Designing a nanobody against a HicB-like antitoxin

The site on this target poses a mixed chemical problem. A strand running through its A27, S28 and V29 offers backbone hydrogen bonds and small side chains, with a helix alongside and acidic residues such as E13, D25 and D54 around the edges. A binder must cover the nonpolar parts while satisfying the polar ones.

The target is a HicB-like antitoxin domain-containing protein from Chloroflexota: MNMFTFTGILIREDQGYSSLCPELDIASVGKTPQEAKAMLLEAAALHLEGAIEDGLPYLRPVPVEADPRITEPDKVTEVFRFKVDVAVHAYA

The starting nanobody is: QVQLVESGGGLVQAGGSLRLSCAASGFTFSSKFMGWYRQAPGKEREFVAAILSITGRTYYADSVKGRFTISRDNAKNTVYLQMNSLKPEDTAVYYCAVYRGGISRLVRAVDYWGQGTQVTVSS

Predicted complex (target, then binder):
Amino acid sequence: MNMFTFTGILIREDQGYSSLCPELDIASVGKTPQEAKAMLLEAAALHLEGAIEDGLPYLRPVPVEADPRITEPDKVTEVFRFKVDVAVHAYA
Amino acid sequence: QVQLVESGGGLVQAGGSLRLSCAASGFTFSSKFMGWYRQAPGKEREFVAAILSITGRTYYADSVKGRFTISRDNAKNTVYLQMNSLKPEDTAVYYCAVYRGGISRLVRAVDYWGQGTQVTVSS
């Protein structure tokens, strides 16, 4: 069992919330903060499983000019930590 | 049946502009994240741009940022890619994409692909 810890950023938009994981460069959305967080967690799990399965790098940190904490601080409503549990299986 | 039909490709001189369109059908367009990828001969398909549903927030590959603009029109079930200041390095087949869930640079994040439209940028 592998536990990964990442950063989630919630961004308030005109309609709903955008969510971003800056370490993975993945994004999702929700009509509520809770939904946007949940959808980001799902996106992170799929991204990690896919990258690991395909032997691809999973980290892709966003540069400072693409980080909403720097570029749009007034729209950032929450910065949170989340964990993803990825099952590791060996295959031949 | 999900269908993605790209149009707007062609031959253009360096520094020129093109607008790609992708007409979508067979799913609830307004609820899906959309994107554009491209593939040059002998290279892997690479991420170009994506747009979220609901919020409309956009994401771009570093190589196209500031030059390309993705947009969507939910009334027309259409996603667009406005490509300005085109370079020979932008020559590729451009593919419309529908995401399974969240946006990711990985090709595996894409649920359905269009058939592609050729963009050729001459020097």

All structures and binding outcomes here come from computational prediction, and none has been measured. Numbering is sequential along each chain, with no antibody scheme. Residues belong to the binder unless assigned to the target. Each candidate is built on, and compared with, the best design so far, called the template.

1. T55S+I103V. T55 in CDR2 packs against the target's E13, Y17, S18 and V29 and hydrogen-bonds to that serine; I103 in CDR3 pairs its backbone with target A27. With both applied, predicted binding is greatly reduced. The hydrogen bonds survive, but S55 packs only against target E13. Losing threonine's methyl group may be responsible, though the substitutions are not separated.

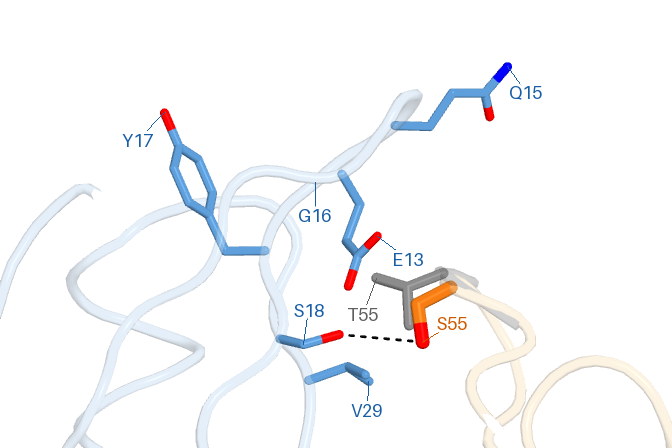
T55S, with the old side chain gray, the new one orange, and target residues including E13, S18 and V29 blue. Here and below, any dashes link polar atoms that lie close in one sampled model; the discussion ignores those that don't recur across predictions.

2. I54F. I54 in CDR2 rests on the target's Q15, V29 and K31. Given I54F, the model expects improved binding. The ring keeps those neighbors and adds target G30, probably because a flat side chain can lie close over a glycine. This candidate becomes the template.

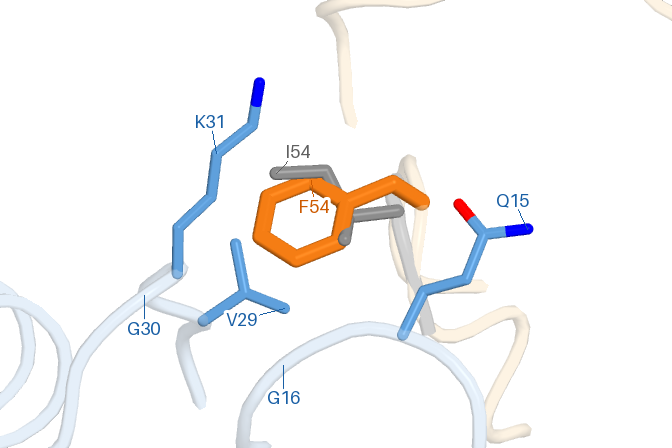
I54F beside target Q15, V29, G30 and K31.

3. T55I+G101H+A109G. T55 now touches the target's E13 and V29 and bonds to its S18, while G101 and A109 in CDR3 have no steady partners. If these are applied, predicted binding goes down. H101 makes a backbone hydrogen bond to target S28 and meets the helix at M39, E42, A43 and L46. I55, however, has no hydroxyl for target S18, which may outweigh those gains.

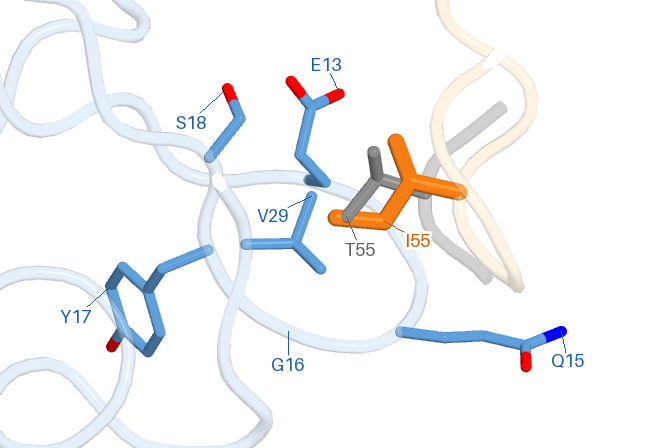
T55I beside target E13, S18 and V29.

4. T55K+S104T. T55 hydrogen-bonds to target S18, and S104 in CDR3 to target H47. When both substitutions go in, predicted affinity falls. K55 finds no steady contact, despite the nearby target E13, and T104 packs against the target's I26 and H47 without the hydrogen bond. Either lost bond could matter.

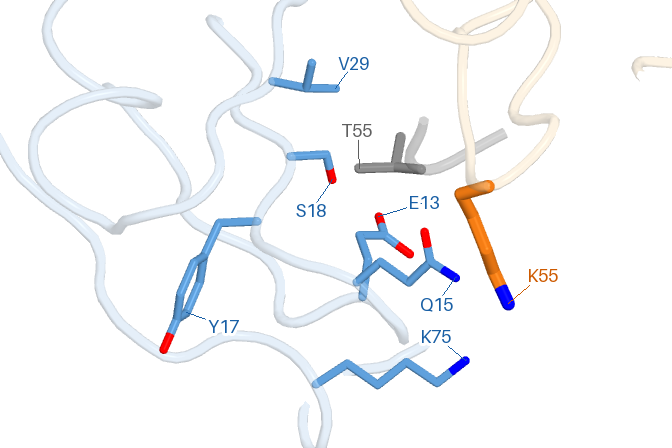
T55K near target E13, S18 and K75.

5. G56D. G56 in CDR2 has no lasting contact with the target. Owing to G56D, the modelled complex weakens. D56 makes no contact either, but neighboring T55 leaves target V29 and switches its hydrogen bond from the target's S18 to E13. Glycine may permit a loop shape that aspartate disturbs.

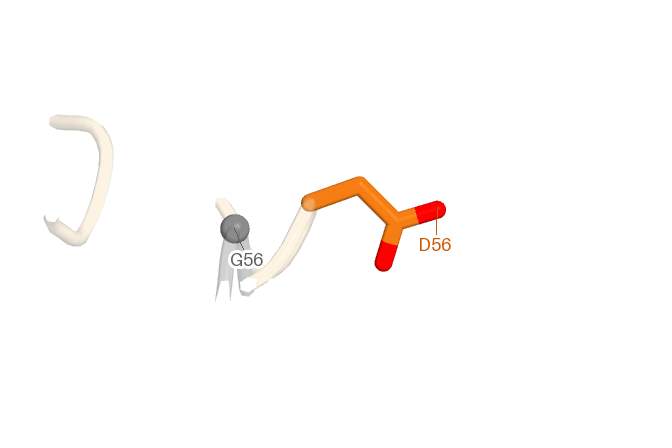
G56D, with no target residue close enough to draw.

6. T55I. T55 sits against the target's E13 and V29, its hydroxyl bonded to target S18. In the prediction, this substitution alone seems to hurt binding badly. Isoleucine touches all of these residues but cannot form the hydrogen bond, and L52, F54 and R57 also lose packing. The hydroxyl, or threonine's smaller size, probably helps seat the whole loop.

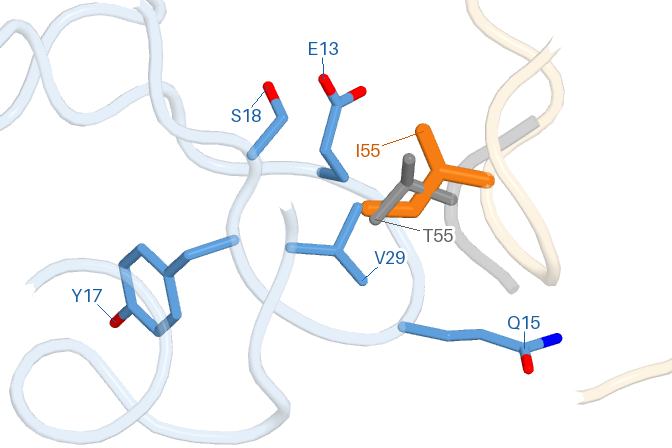
T55I among target E13, Y17, S18 and V29.

7. T55I+A109G. T55 supplies the bond to target S18; A109 has no regular partner. With these applied, predicted binding is sharply reduced. The bond disappears, and G109 adds no contact. Candidate 3 differs only by also carrying G101H and suffers less, suggesting that H101 helps in this background.

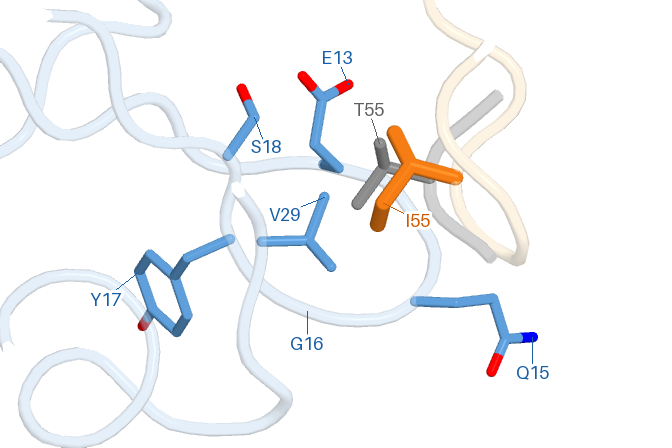
T55I near target E13, G16, S18 and V29.

8. S104Y. S104 hydrogen-bonds to H47 on the target's helix. Given S104Y, the model expects much diminished binding. Tyrosine packs against the target's I26, L46 and H47, but the bond is gone and L52 loses the target's A27 and S28. A bulky ring here may push the binder off the strand.

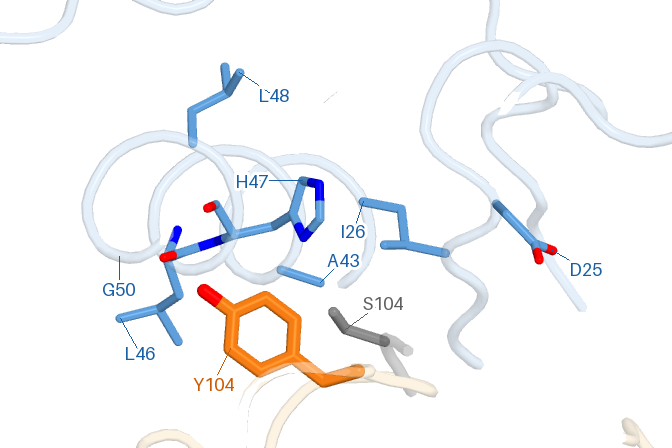
S104Y beside target I26, L46 and H47.

9. T55I+R108H. T55 bonds to target S18, while R108 in CDR3 rests on target G50 and forms salt bridges with the target's E53 and D54. If both are applied, predicted binding goes down. H108 keeps the packing without the salt bridges, and R100 reaches target L46. The setback is smaller than with T55I alone, so histidine may suit position 108.

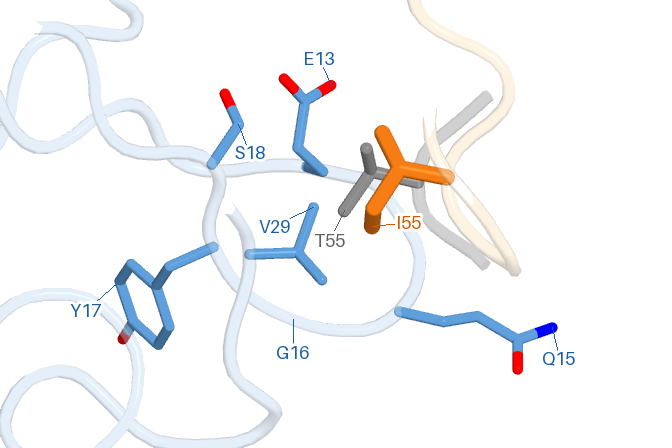
T55I with target E13, Y17, S18 and V29.

10. F29S+T55I. F29 in CDR1 makes no steady contact, whereas T55 holds target S18. When this pair goes in, predicted affinity falls steeply. S29 also stays clear of the target, I55 lacks the hydrogen bond, and F54 slips off the target's G30 and K31. T55I alone could account for the result.

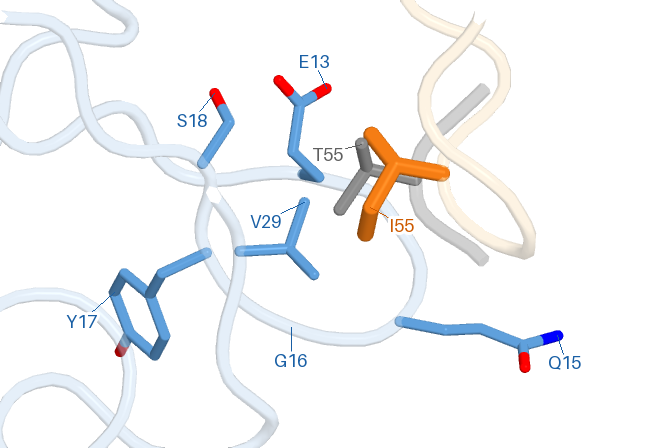
T55I next to target E13, G16 and V29.

11. L52R+T55D+S104P. L52 in CDR2 covers the target's A27, S28 and V29; T55 and S104 bond to the target's S18 and H47. Owing to these substitutions, the modelled complex weakens severely. No reliable binding arrangement emerges, so new contacts cannot be read. Charges against the strand and a proline in CDR3 are all plausible causes.

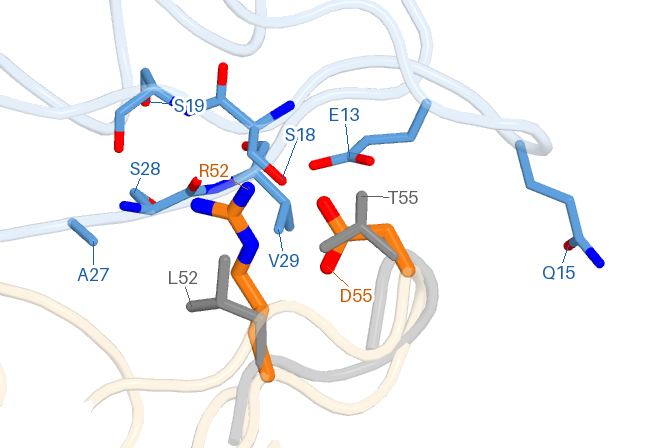
L52R and T55D, overlaid on the template's pose, near target E13, S18, A27 and V29.

12. F54W. F54 lies across the target's Q15, V29, G30 and K31. In the prediction, F54W seems to hurt binding. Tryptophan additionally reaches target G16, but T55 loses its bond to target S18. The larger ring probably gains surface by displacing its neighbor.

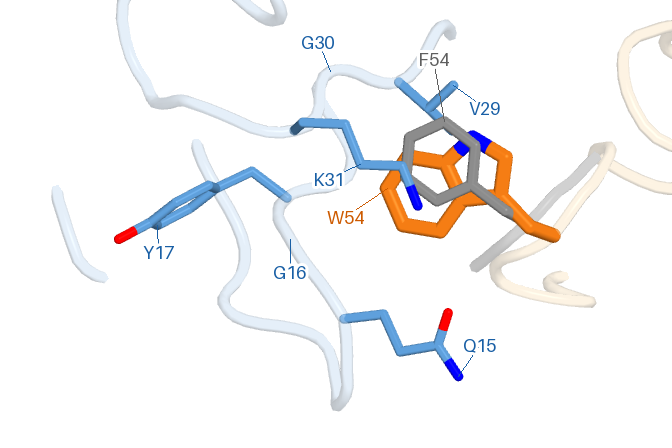
F54W beside target Q15, G16, V29, G30 and K31.

13. T55S+Y59L+R108F. T55 touches the target's E13, S18 and V29, Y59 in CDR2 touches target A27, and R108 pairs with the target's E53 and D54. With all three applied, predicted binding is greatly reduced. S55 again keeps its hydrogen bond but loses target V29. L59 adds target D25, and F108 trades the salt bridges for wider packing on the helix. The cause is unresolved, though the loss at 55 echoes candidate 1.

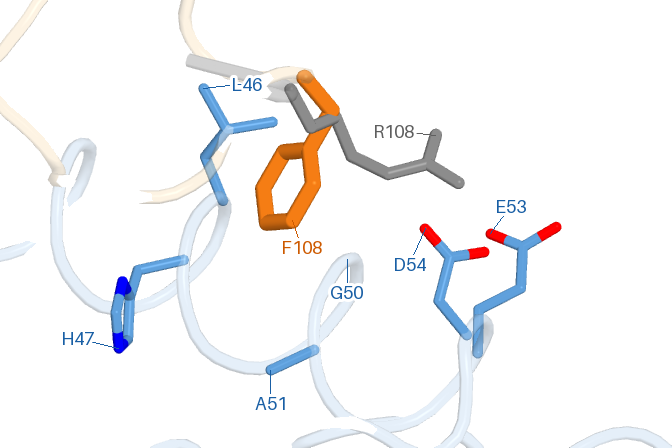
R108F near target L46, H47, G50, A51 and D54.

14. S31I+G101H. Neither S31 in CDR1 nor G101 has a steady partner. Given this pair, the model expects essentially unaltered binding, and the template stays. H101 bonds through its backbone to target S28 and packs on the helix. I31 makes no contact, but K32 now touches target V29 and forms a salt bridge with target E35. Lost packing by L52 and F54 may cancel these gains.

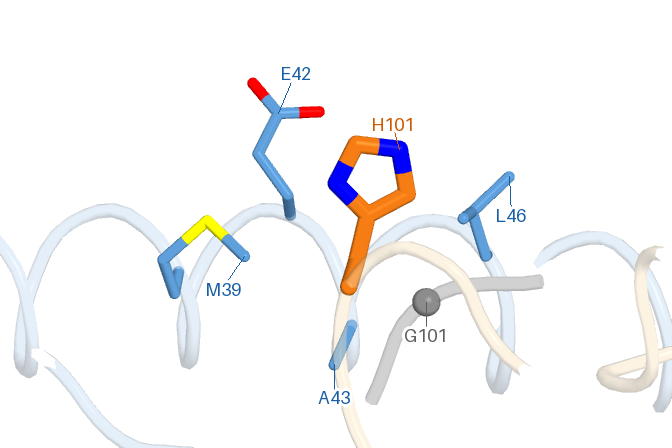
G101H beside target M39, E42, A43 and L46.

15. F33A+G101H+R108H. F33 in CDR1 packs against the target's S28 and V29, G101 has no partner, and R108 bridges to the target's E53 and D54. If these are applied, predicted binding goes up. A33 loses contact, while H101 bonds to target S28 and touches the target's E42 and A43. H108 hydrogen-bonds to target D54 and the backbone of target G50. Removing the phenyl ring might make room for H101, but no substitution can take sole credit. All three enter the template.

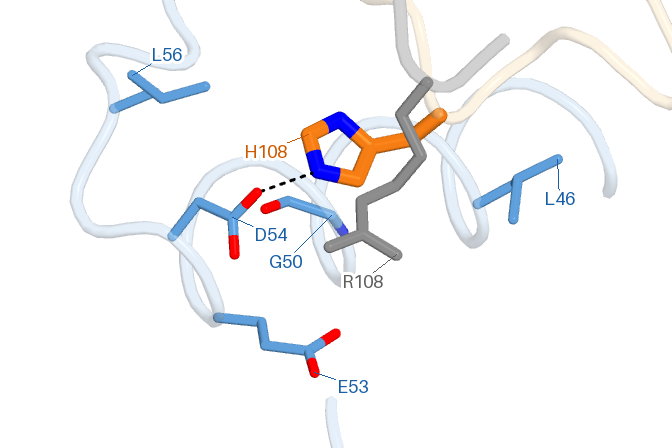
R108H near target G50, E53 and D54.

16. F54I+I103V. F54 covers the target's Q15, V29, G30 and K31, and I103 pairs with the backbone of target A27. When both go in, predicted affinity roughly holds. I54 reaches the same residues, and V103 preserves a bond that needs no particular side chain. Phenylalanine's earlier advantage may therefore depend on context. The template is retained.

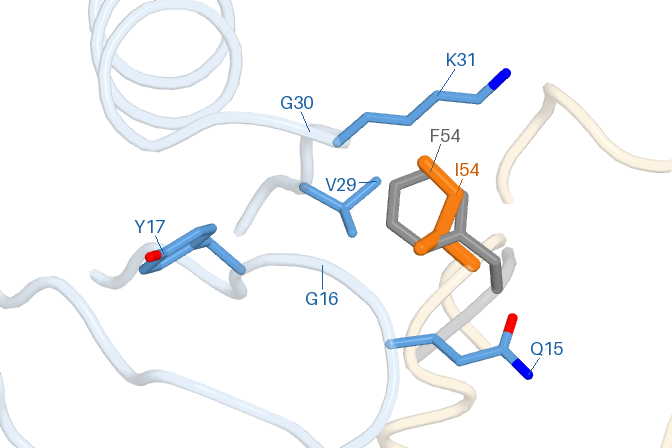
F54I beside target Q15, V29, G30 and K31.

17. G102A+L106F. In CDR3, G102 just grazes the target's A27, S28 and A43, and L106 packs against the target's H47 and A51. Owing to this pair, the modelled complex weakens greatly. A102 touches target S28 and F106 keeps leucine's partners, but H108 loses its bond to target G50. Added bulk at either position may shift the loop.

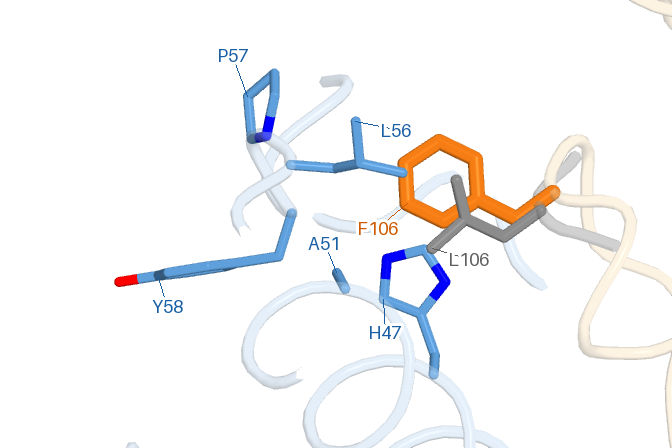
L106F near target H47, A51 and L56.

18. L52S+F54N+T55I. These CDR2 residues together cover the target from A27 to K31 and bond to its S18. In the prediction, replacing them seems to hurt binding badly. The model cannot place the binder with confidence, probably because nonpolar cover and the threonine hydroxyl are removed together.

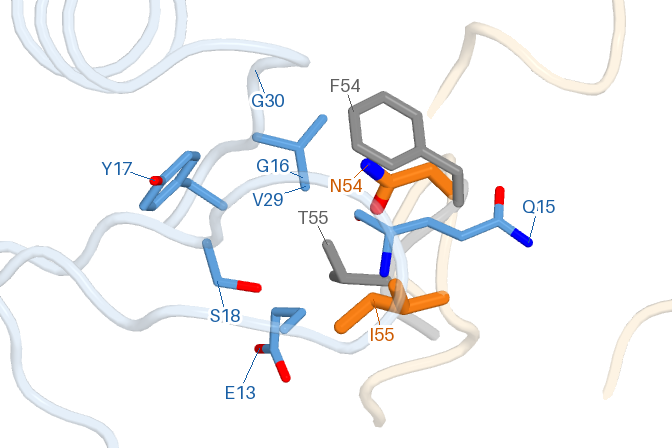
F54N and T55I, overlaid on the template's pose, near target Q15, S18, V29 and G30.

19. F29S+S31I. Neither F29 nor S31 in CDR1 steadily touches the target. With both applied, predicted binding is enhanced. The new residues make no contact either, but K32 packs against the target's V29 and M39 and forms a salt bridge with its E35. The effect is probably indirect, through loop shape. That bridge also accompanies S31I in candidate 14, although neither substitution is tested alone. Both are carried forward.

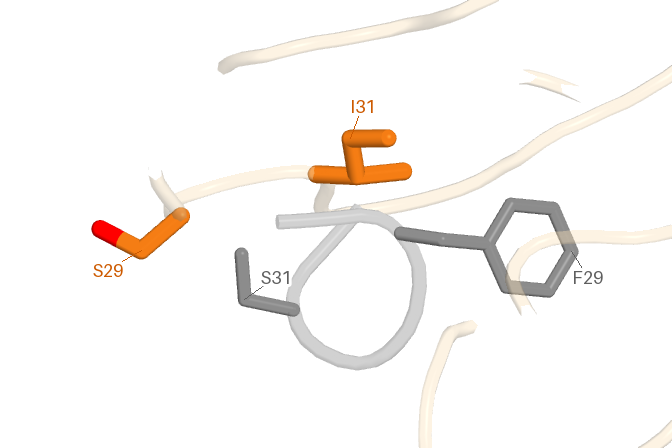
F29S and S31I, with the earlier binder overlaid on the candidate's pose and no target residue close enough to draw.

Candidate 19 is the best design overall. It carries F29S+S31I+F33A+I54F+G101H+R108H, has a confidently modelled interface, and is predicted to bind far better than the start.

Its sequence is: QVQLVESGGGLVQAGGSLRLSCAASGFTSSIKAMGWYRQAPGKEREFVAAILSFTGRTYYADSVKGRFTISRDNAKNTVYLQMNSLKPEDTAVYYCAVYRHGISRLVHAVDYWGQGTQVTVSS

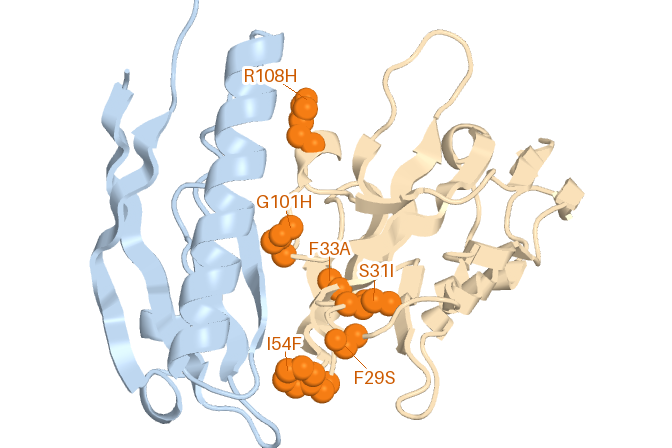
The whole final complex, with the target pale blue, the binder pale orange, and side chains that differ from the start as orange spheres.

What does this target want? Along its strand, the predictions favor nonpolar cover from L52 and phenylalanine at 54, where isoleucine can also serve. The best-supported preference is threonine at 55, which both bonds to target S18 and packs against target V29. The backbones of 101 and 103 bond to the target's S28 and A27, and valine appears tolerated at 103.

Along the helix, the predictions favor a small hydroxyl side chain at 104 for target H47 and, in combination with other substitutions, histidines at 101 and 108. The best design also retains L106 there. Around the edges, K32 pairs with target E35, R57 with the target's E13 and E72, R105 with target D25, and framework D62 with target R60.

The predictions argue against isoleucine at 55, tryptophan at 54, aspartate at 56, tyrosine at 104, and enlarging 102 and 106 together. Extra packing is generally disfavored here when it costs an existing hydrogen bond.